# Designing a minibinder against a DUF4176 domain-containing protein

The target is a DUF4176 domain-containing protein: MGESVKVKDILYYARIIPTVGIFDVCQLIIRTVRKDYFVGCDKVDKHAYLFNYSDLGEVVFHDRKQALNKVLAAEANNKMKISKETFYEEY

The starting binder: QLYYRFILPEPDDDVAARAFFAVRDNGGKYSIDEIARLAKSIDPDIDERIAERIATQIYFFFRNQ

Backbone model:
């Protein structure tokens, strides 16, 4: 069964921006749905984010837990990468 | 990087999304004027100032990648 996206659906965007240290889950309310894209709006920051359907299950999810797991894995991986780089520089 | 998402200017989601994908699919190397003309080709009735706003936001998105 393929998941569909409808206007006013709630989706969860796994926002991962390592360069500025952002690792969080954004709750989006879908405002535009088309054949090849959809748009979700975050009430907190007032931003409207553009997605294509290949992003479903990769960066934006119907299930908040899946989005959170993606964020937590990315954050842990980023911390491991930074620690390794710092360790070698000190020597 | 796949982490950065394009943030659409209100209220022209269709034009902004279509222009964004066209620019992305051609490597992101359009000038603001070229993107504005692309936006106008998608919607010939678009307000000129809205087309320029869309073009500016798309241009700087790909410049800051």
């Amino acid at each position: 069964m393929g998941e569909s996206v409808k206007v006013k659906d709630i989706l969860y965007y796994a926002r991962i921006i390592p360069t500025v240290g952002i690792f969080d889950v954004c709750q989006l309310i879908i405002r535009t749905v088309r054949k090849d894209y959809f748009v979700g709006c975050d009430k907190v920051d007032k931003h409207a984010y553009l997605f294509n359907y290949s992003d479903l299950g990769e960066v934006v999810f119907h299930d908040r837990k899946q989005a959170l797991n993606k964020v937590l894995a990315a954050e842990a991986n980023n911390k491991m990468k930074i620690s390794k780089e710092t360790f070698y520089e000190e020597y | 990087q796949l982490y950065y998402r394009f943030i659409l200017p209100e209220p022209d989601d269709d034009v902004a999304a279509r222009a964004f994908f066209a620019v992305r699919d051609n490597g992101g190397k359009y000038s603001i004027d070229e993107i504005a003309r692309l936006a106008k080709s998608i919607d010939p009735d678009i307000d000129e100032r809205i087309a320029e706003r869309i073009a500016t936001q798309i241009y700087f998105f790909f410049r800051n990648q």

All structures and binding effects described here are computed, and none has been measured.

## The surface around target L50

The first trial makes the changes L8A+A17G. In the binder's N-terminal loop, L8 rests against target V39 and L50 and shares a backbone hydrogen bond with A48. In its first helix, A17 meets target Y37 and L50. The result is a predicted loss, so the starting design remains the parent. The variant has no reliably modelled position, but both changes remove carbon near target L50, which may leave that hydrophobic surface poorly covered.

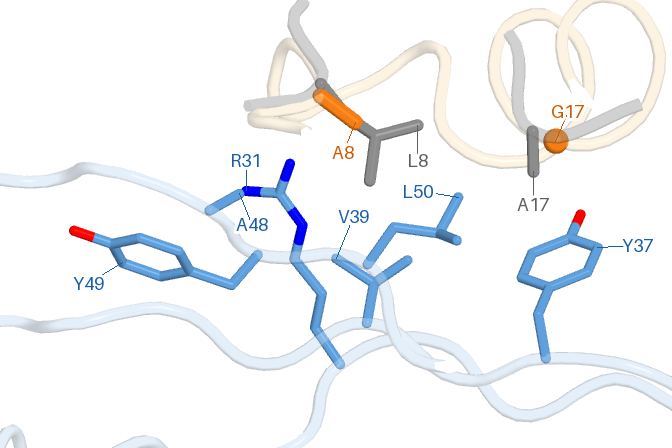
L8A+A17G near target Y37, V39 and L50, with old side chains in gray, new ones in orange and target residues in blue. The close-ups each come from a single predicted structure, whose polar contacts are dashed; the text goes by what most predictions agree on, which may be fewer bonds.

L8I+A17R revisits those two neighbours of target L50. This time the predicted loss is large, and the binder's placement is again uncertain. Isoleucine branches closer to the backbone than leucine, while arginine may force a long, charged chain into a space suited to a methyl group.

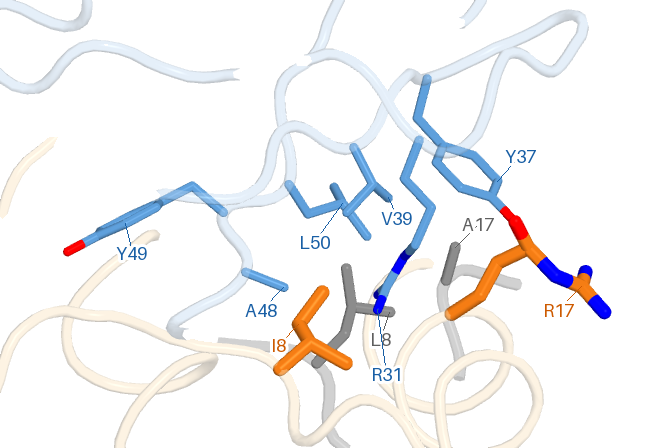
L8I+A17R beside target Y37, V39 and L50.

Next comes D14F+A17L+F21Y. Binder D14 forms a salt bridge with target R34 and hydrogen bonds to Y37, while A17 and F21 both lie against target Y37 and L50. A large predicted loss follows, with no dependable structure. Removing the charge pair and crowding the helix face are both plausible causes.

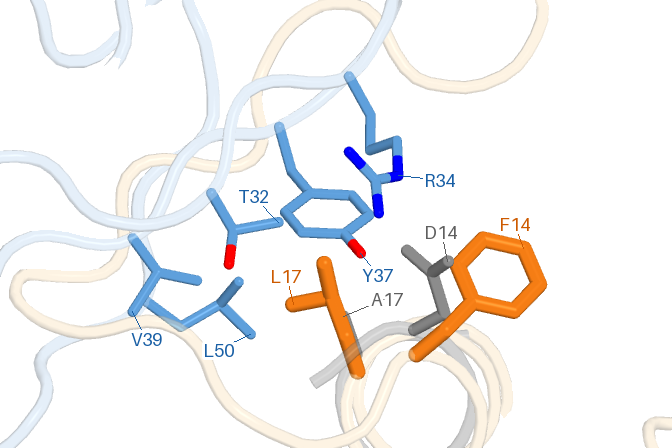
D14F+A17L overlaid on the parent's pose, with target R34, Y37 and L50.

## Around target R31 and T32

L8H+D13E+A17D alters two contacts with target L50, along with binder D13, which forms a salt bridge with target R31, hydrogen bonds to T32 and touches V39. The prediction is a large loss. The new contacts are unresolved, but glutamate may overreach despite keeping the charge, and the other changes put polar groups against a greasy surface.

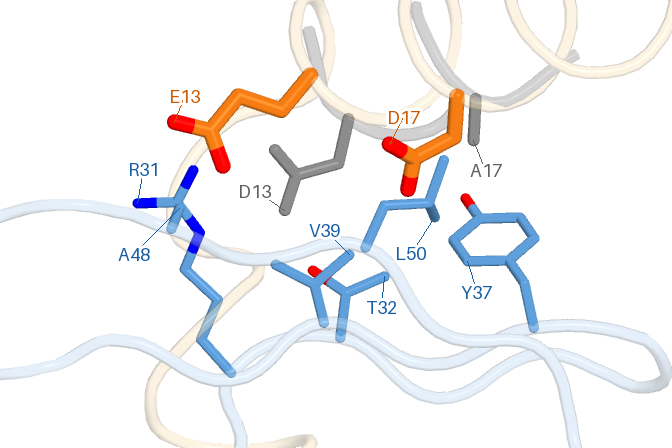
D13E+A17D on the parent's pose, near target R31, T32, Y37 and L50.

In I7L+D13W+R24Y, the same aspartate changes alongside I7, which leans on target H47 and Y49, and R24, which grazes target N52. This brings a large predicted loss and no settled pose. Tryptophan cannot replace the salt bridge to target R31, a likely cost, though the other changes may contribute.

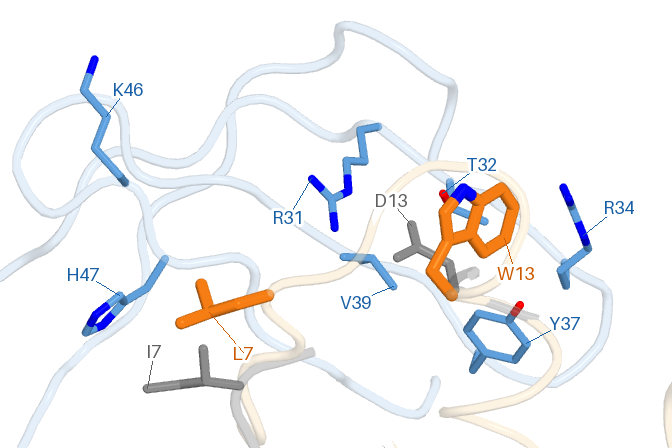
I7L+D13W on the parent's pose, near target R31, T32 and H47.

## The loop along target Y49

Y4M+R24S replaces binder Y4, which sits against target I17, and the lightly engaged R24. Predicted binding is essentially unchanged, and the parent stays. M4 only brushes target I17 and Y49, and S24 makes no lasting contact, suggesting that neither original side chain is essential here.

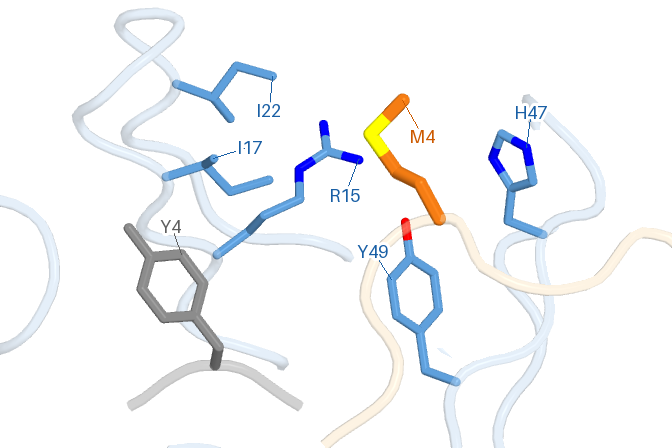
Y4M near target I17 and Y49, with the parent overlaid on the new pose.

Of the residues changed in I7E+V15T+F60M, only I7 steadily touches the target, at H47 and Y49. The trial gives a predicted loss and an uncertain placement. Glutamate may suit those rings less well than isoleucine, or the other changes may disturb the binder's own helices.

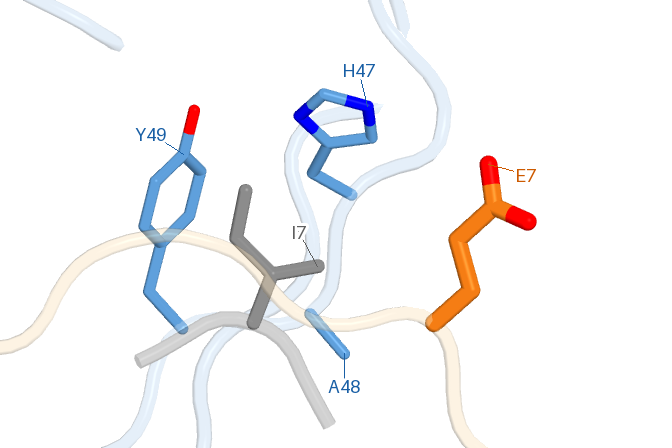
I7E on the parent's pose, beside target H47, A48 and Y49.

Y3T+R5K+L8V works entirely within the loop. Binder Y3 skims target Y13 and I17, while R5 lies against target Y13, Y49 and F51 and forms a salt bridge with D55. L8 covers target V39 and L50. A large predicted gain makes this the new parent.

The pose shifts. T3 now meets target Y13, Y49 and F51, K5 moves to target H47 and Y49, and V8 makes a backbone hydrogen bond to target R31. Binder Y4 also gains backbone pairing with target L50, and F6 reaches target V39. Smaller side chains may let the loop settle better along the target's strand, although no single change can be credited.

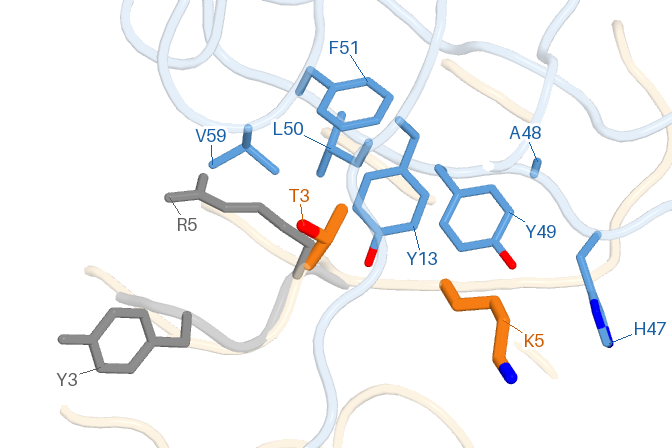
Y3T+R5K near target Y13, H47, Y49 and F51, with the previous parent overlaid on the new pose.

## The loop's ends and the adjoining helix

E10Y+D13L+F21W replaces both acidic binder residues touching target R31, plus the phenylalanine against target Y37 and L50. It produces a large predicted loss, with no trustworthy pose. Leaving R31 without its charge partner probably hurts, and tryptophan may be too bulky for position 21.

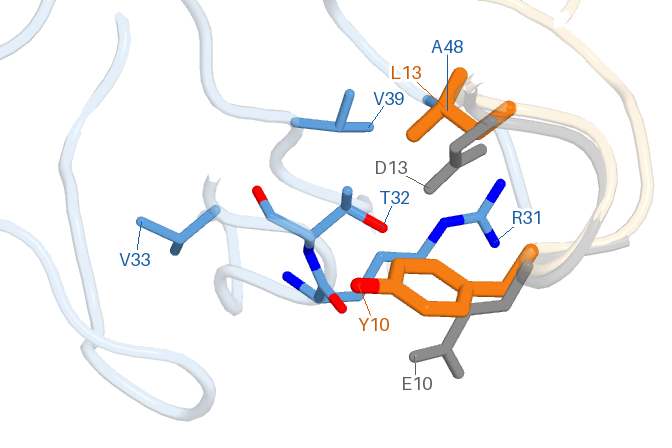
E10Y+D13L on the parent's pose, near target R31, T32 and V39.

L2V+K5A+F20N changes the binder's contacts with target I17 (L2), H47 and Y49 (K5), and L50 (F20). The outcome is a large predicted loss. In a shifted pose, V2 grazes target I16 and P18, A5 meets target Y13, Y49 and F51, and N20 still touches target L50. Binder T3 trades its aromatic neighbours for hydrogen bonds to target Y13, A14 and I16. Losing lysine's reach and putting a polar amide against L50 may outweigh those bonds.

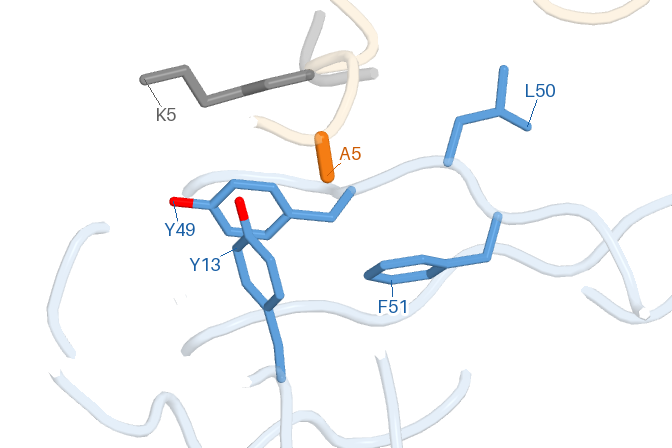
K5A near target Y13, Y49 and F51, with the parent overlaid on the new pose.

With L2N+E10D, the residues in question are L2, against target I17, and E10, against target R31. This yields a predicted gain, and both changes carry forward. The pose shifts, leaving N2 only lightly touching target I16, I17 and P18, and D10 just reaching R31. Binder T3 exchanges its aromatic packing for hydrogen bonds to target Y13 and the backbone of A14 and I16. Those bonds may help, but they also appeared in the previous trial, so they cannot alone explain the gain.

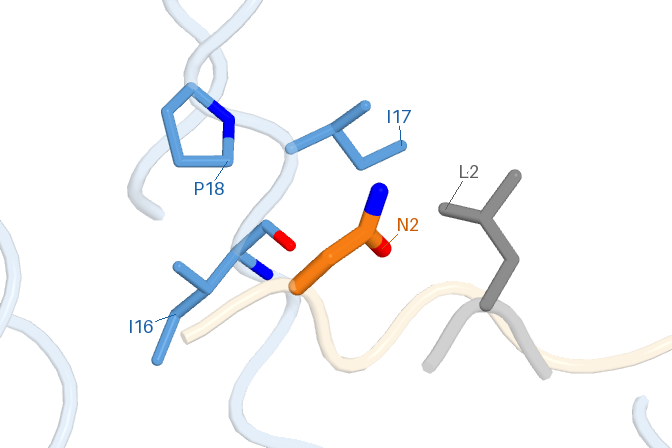
L2N near target I16, I17 and P18, with the previous parent overlaid on the new pose.

## The target strand from H47 to F51

Y4I+F6P+I7E changes the middle of the loop. Binder Y4 contacts target I17, F6 rests on target L50 and pairs with its backbone, and I7 meets target H47 and Y49. A large loss is predicted. Yet those contacts survive, E7 adds a hydrogen bond to target H47, and V8 gains packing against target A48. The contacts do not explain this result, though proline's rigidity and missing backbone NH could strain the pairing.

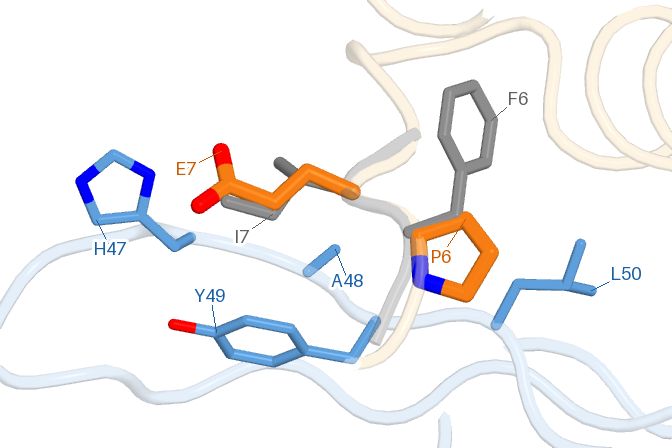
F6P+I7E beside target H47, Y49 and L50.

Y4W+F6Y+F21L varies the same loop aromatics together with F21, which in this parent touches target Y37, L50 and N52. The variant shows a large predicted loss and cannot be placed reliably. Larger rings may crowd the loop, or leucine may cover the target less fully than phenylalanine.

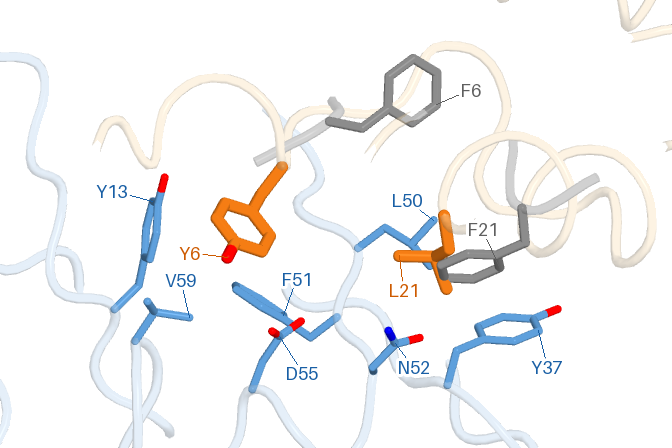
F6Y+F21L near target Y37, L50 and N52.

## The helix face over target T32 and Y37

N2Y+D13V pairs a change at the light contact near target I17 with one at the salt bridge to target R31. Here the predicted loss is large and the pose unresolved. Valine can neither balance R31's charge nor hydrogen bond to T32 through its side chain. Every D13 replacement tried accompanies a loss, suggesting that both charge and length matter, though none is tested alone.

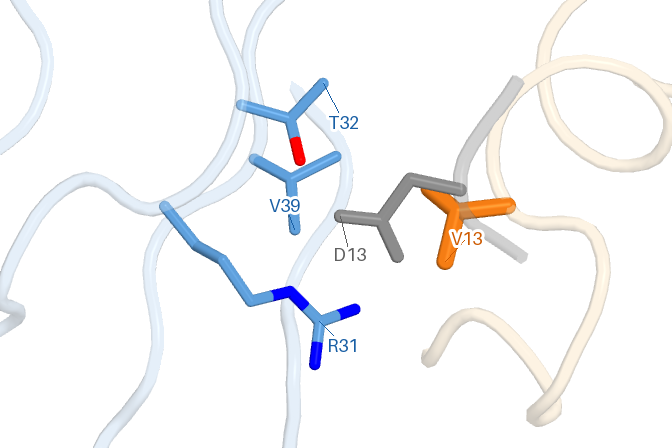
D13V beside target R31, T32 and V39.

A17E+F20Y+F21Y alters the helix residues gathered around target L50, with A17 and F21 also touching Y37. A large predicted loss results, without a clear binding position. Each change adds polar oxygen, which is probably costly to bury against this patch.

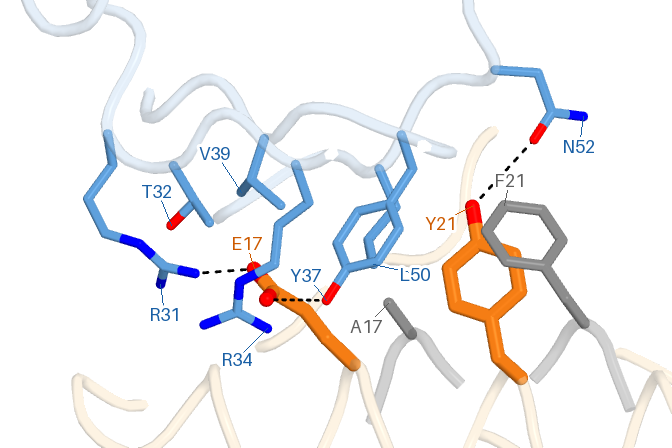
A17E+F21Y near target Y37, L50 and N52.

I7M+P11W+A17F changes I7 beside target H47 and Y49, P11 at the fringe of target R31, and A17 against target Y37 and L50. The prediction is another large loss, with the new contacts uncertain. Phenylalanine may overfill the space at position 17. Both glycine and larger residues there accompany losses, consistent with a snug fit for alanine, though other changes always come with them.

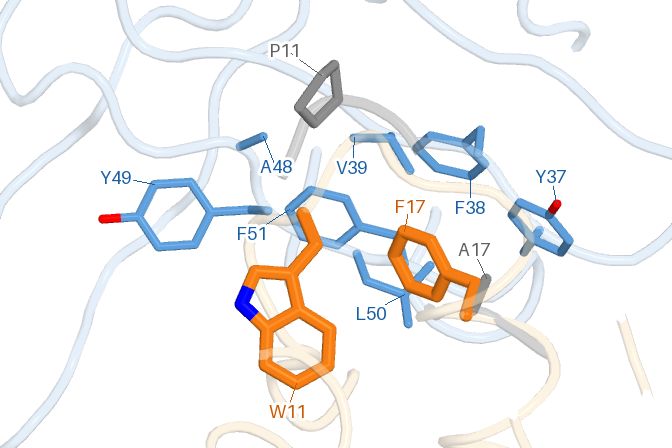
P11W+A17F on the parent's pose, near target Y37, V39 and L50.

## What this target wants from a binder

The best design carries L2N+Y3T+R5K+L8V+E10D, with a large predicted gain over the start and a confidently modelled interface: QNTYKFIVPDPDDDVAARAFFAVRDNGGKYSIDEIARLAKSIDPDIDERIAERIATQIYFFFRNQ

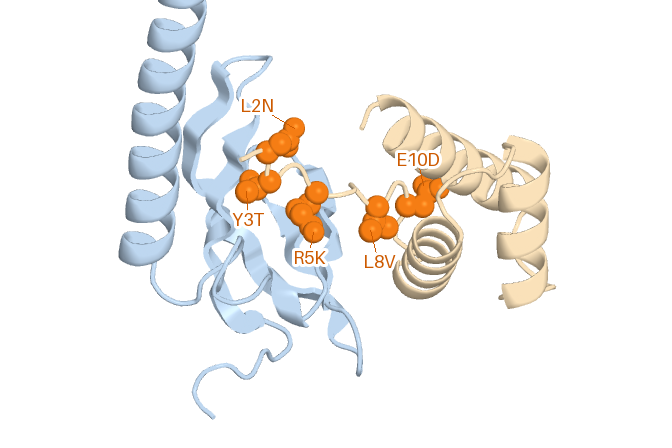
The final complex, with the target in pale blue, the binder in pale orange and side chains that differ from the start as orange spheres.

The predictions favor a loop that pairs with the target's backbone: binder T3 with target I16, F6 with L50, and V8 with A48. Compact residues at positions 3 and 8 work in combination with K5, which in the final design lies against target Y13, F51 and V59 and forms a salt bridge with D55. Hydrophobic F6 and I7 cover target L50 and the H47 and Y49 rings, respectively. Binder positions 2 and 10 accept short polar side chains, and position 4 tolerates methionine in the starting design.

On the helix, the predictions favor aspartates at 13 and 14, facing target R31 and R34, alanine at 17, and phenylalanines at 20 and 21 over target L50. They argue against removing those salt bridges, resizing A17, adding polar groups around L50, or placing proline at 6 or glutamate at 7. Because every trial combines changes, each of these single-position preferences remains an inference.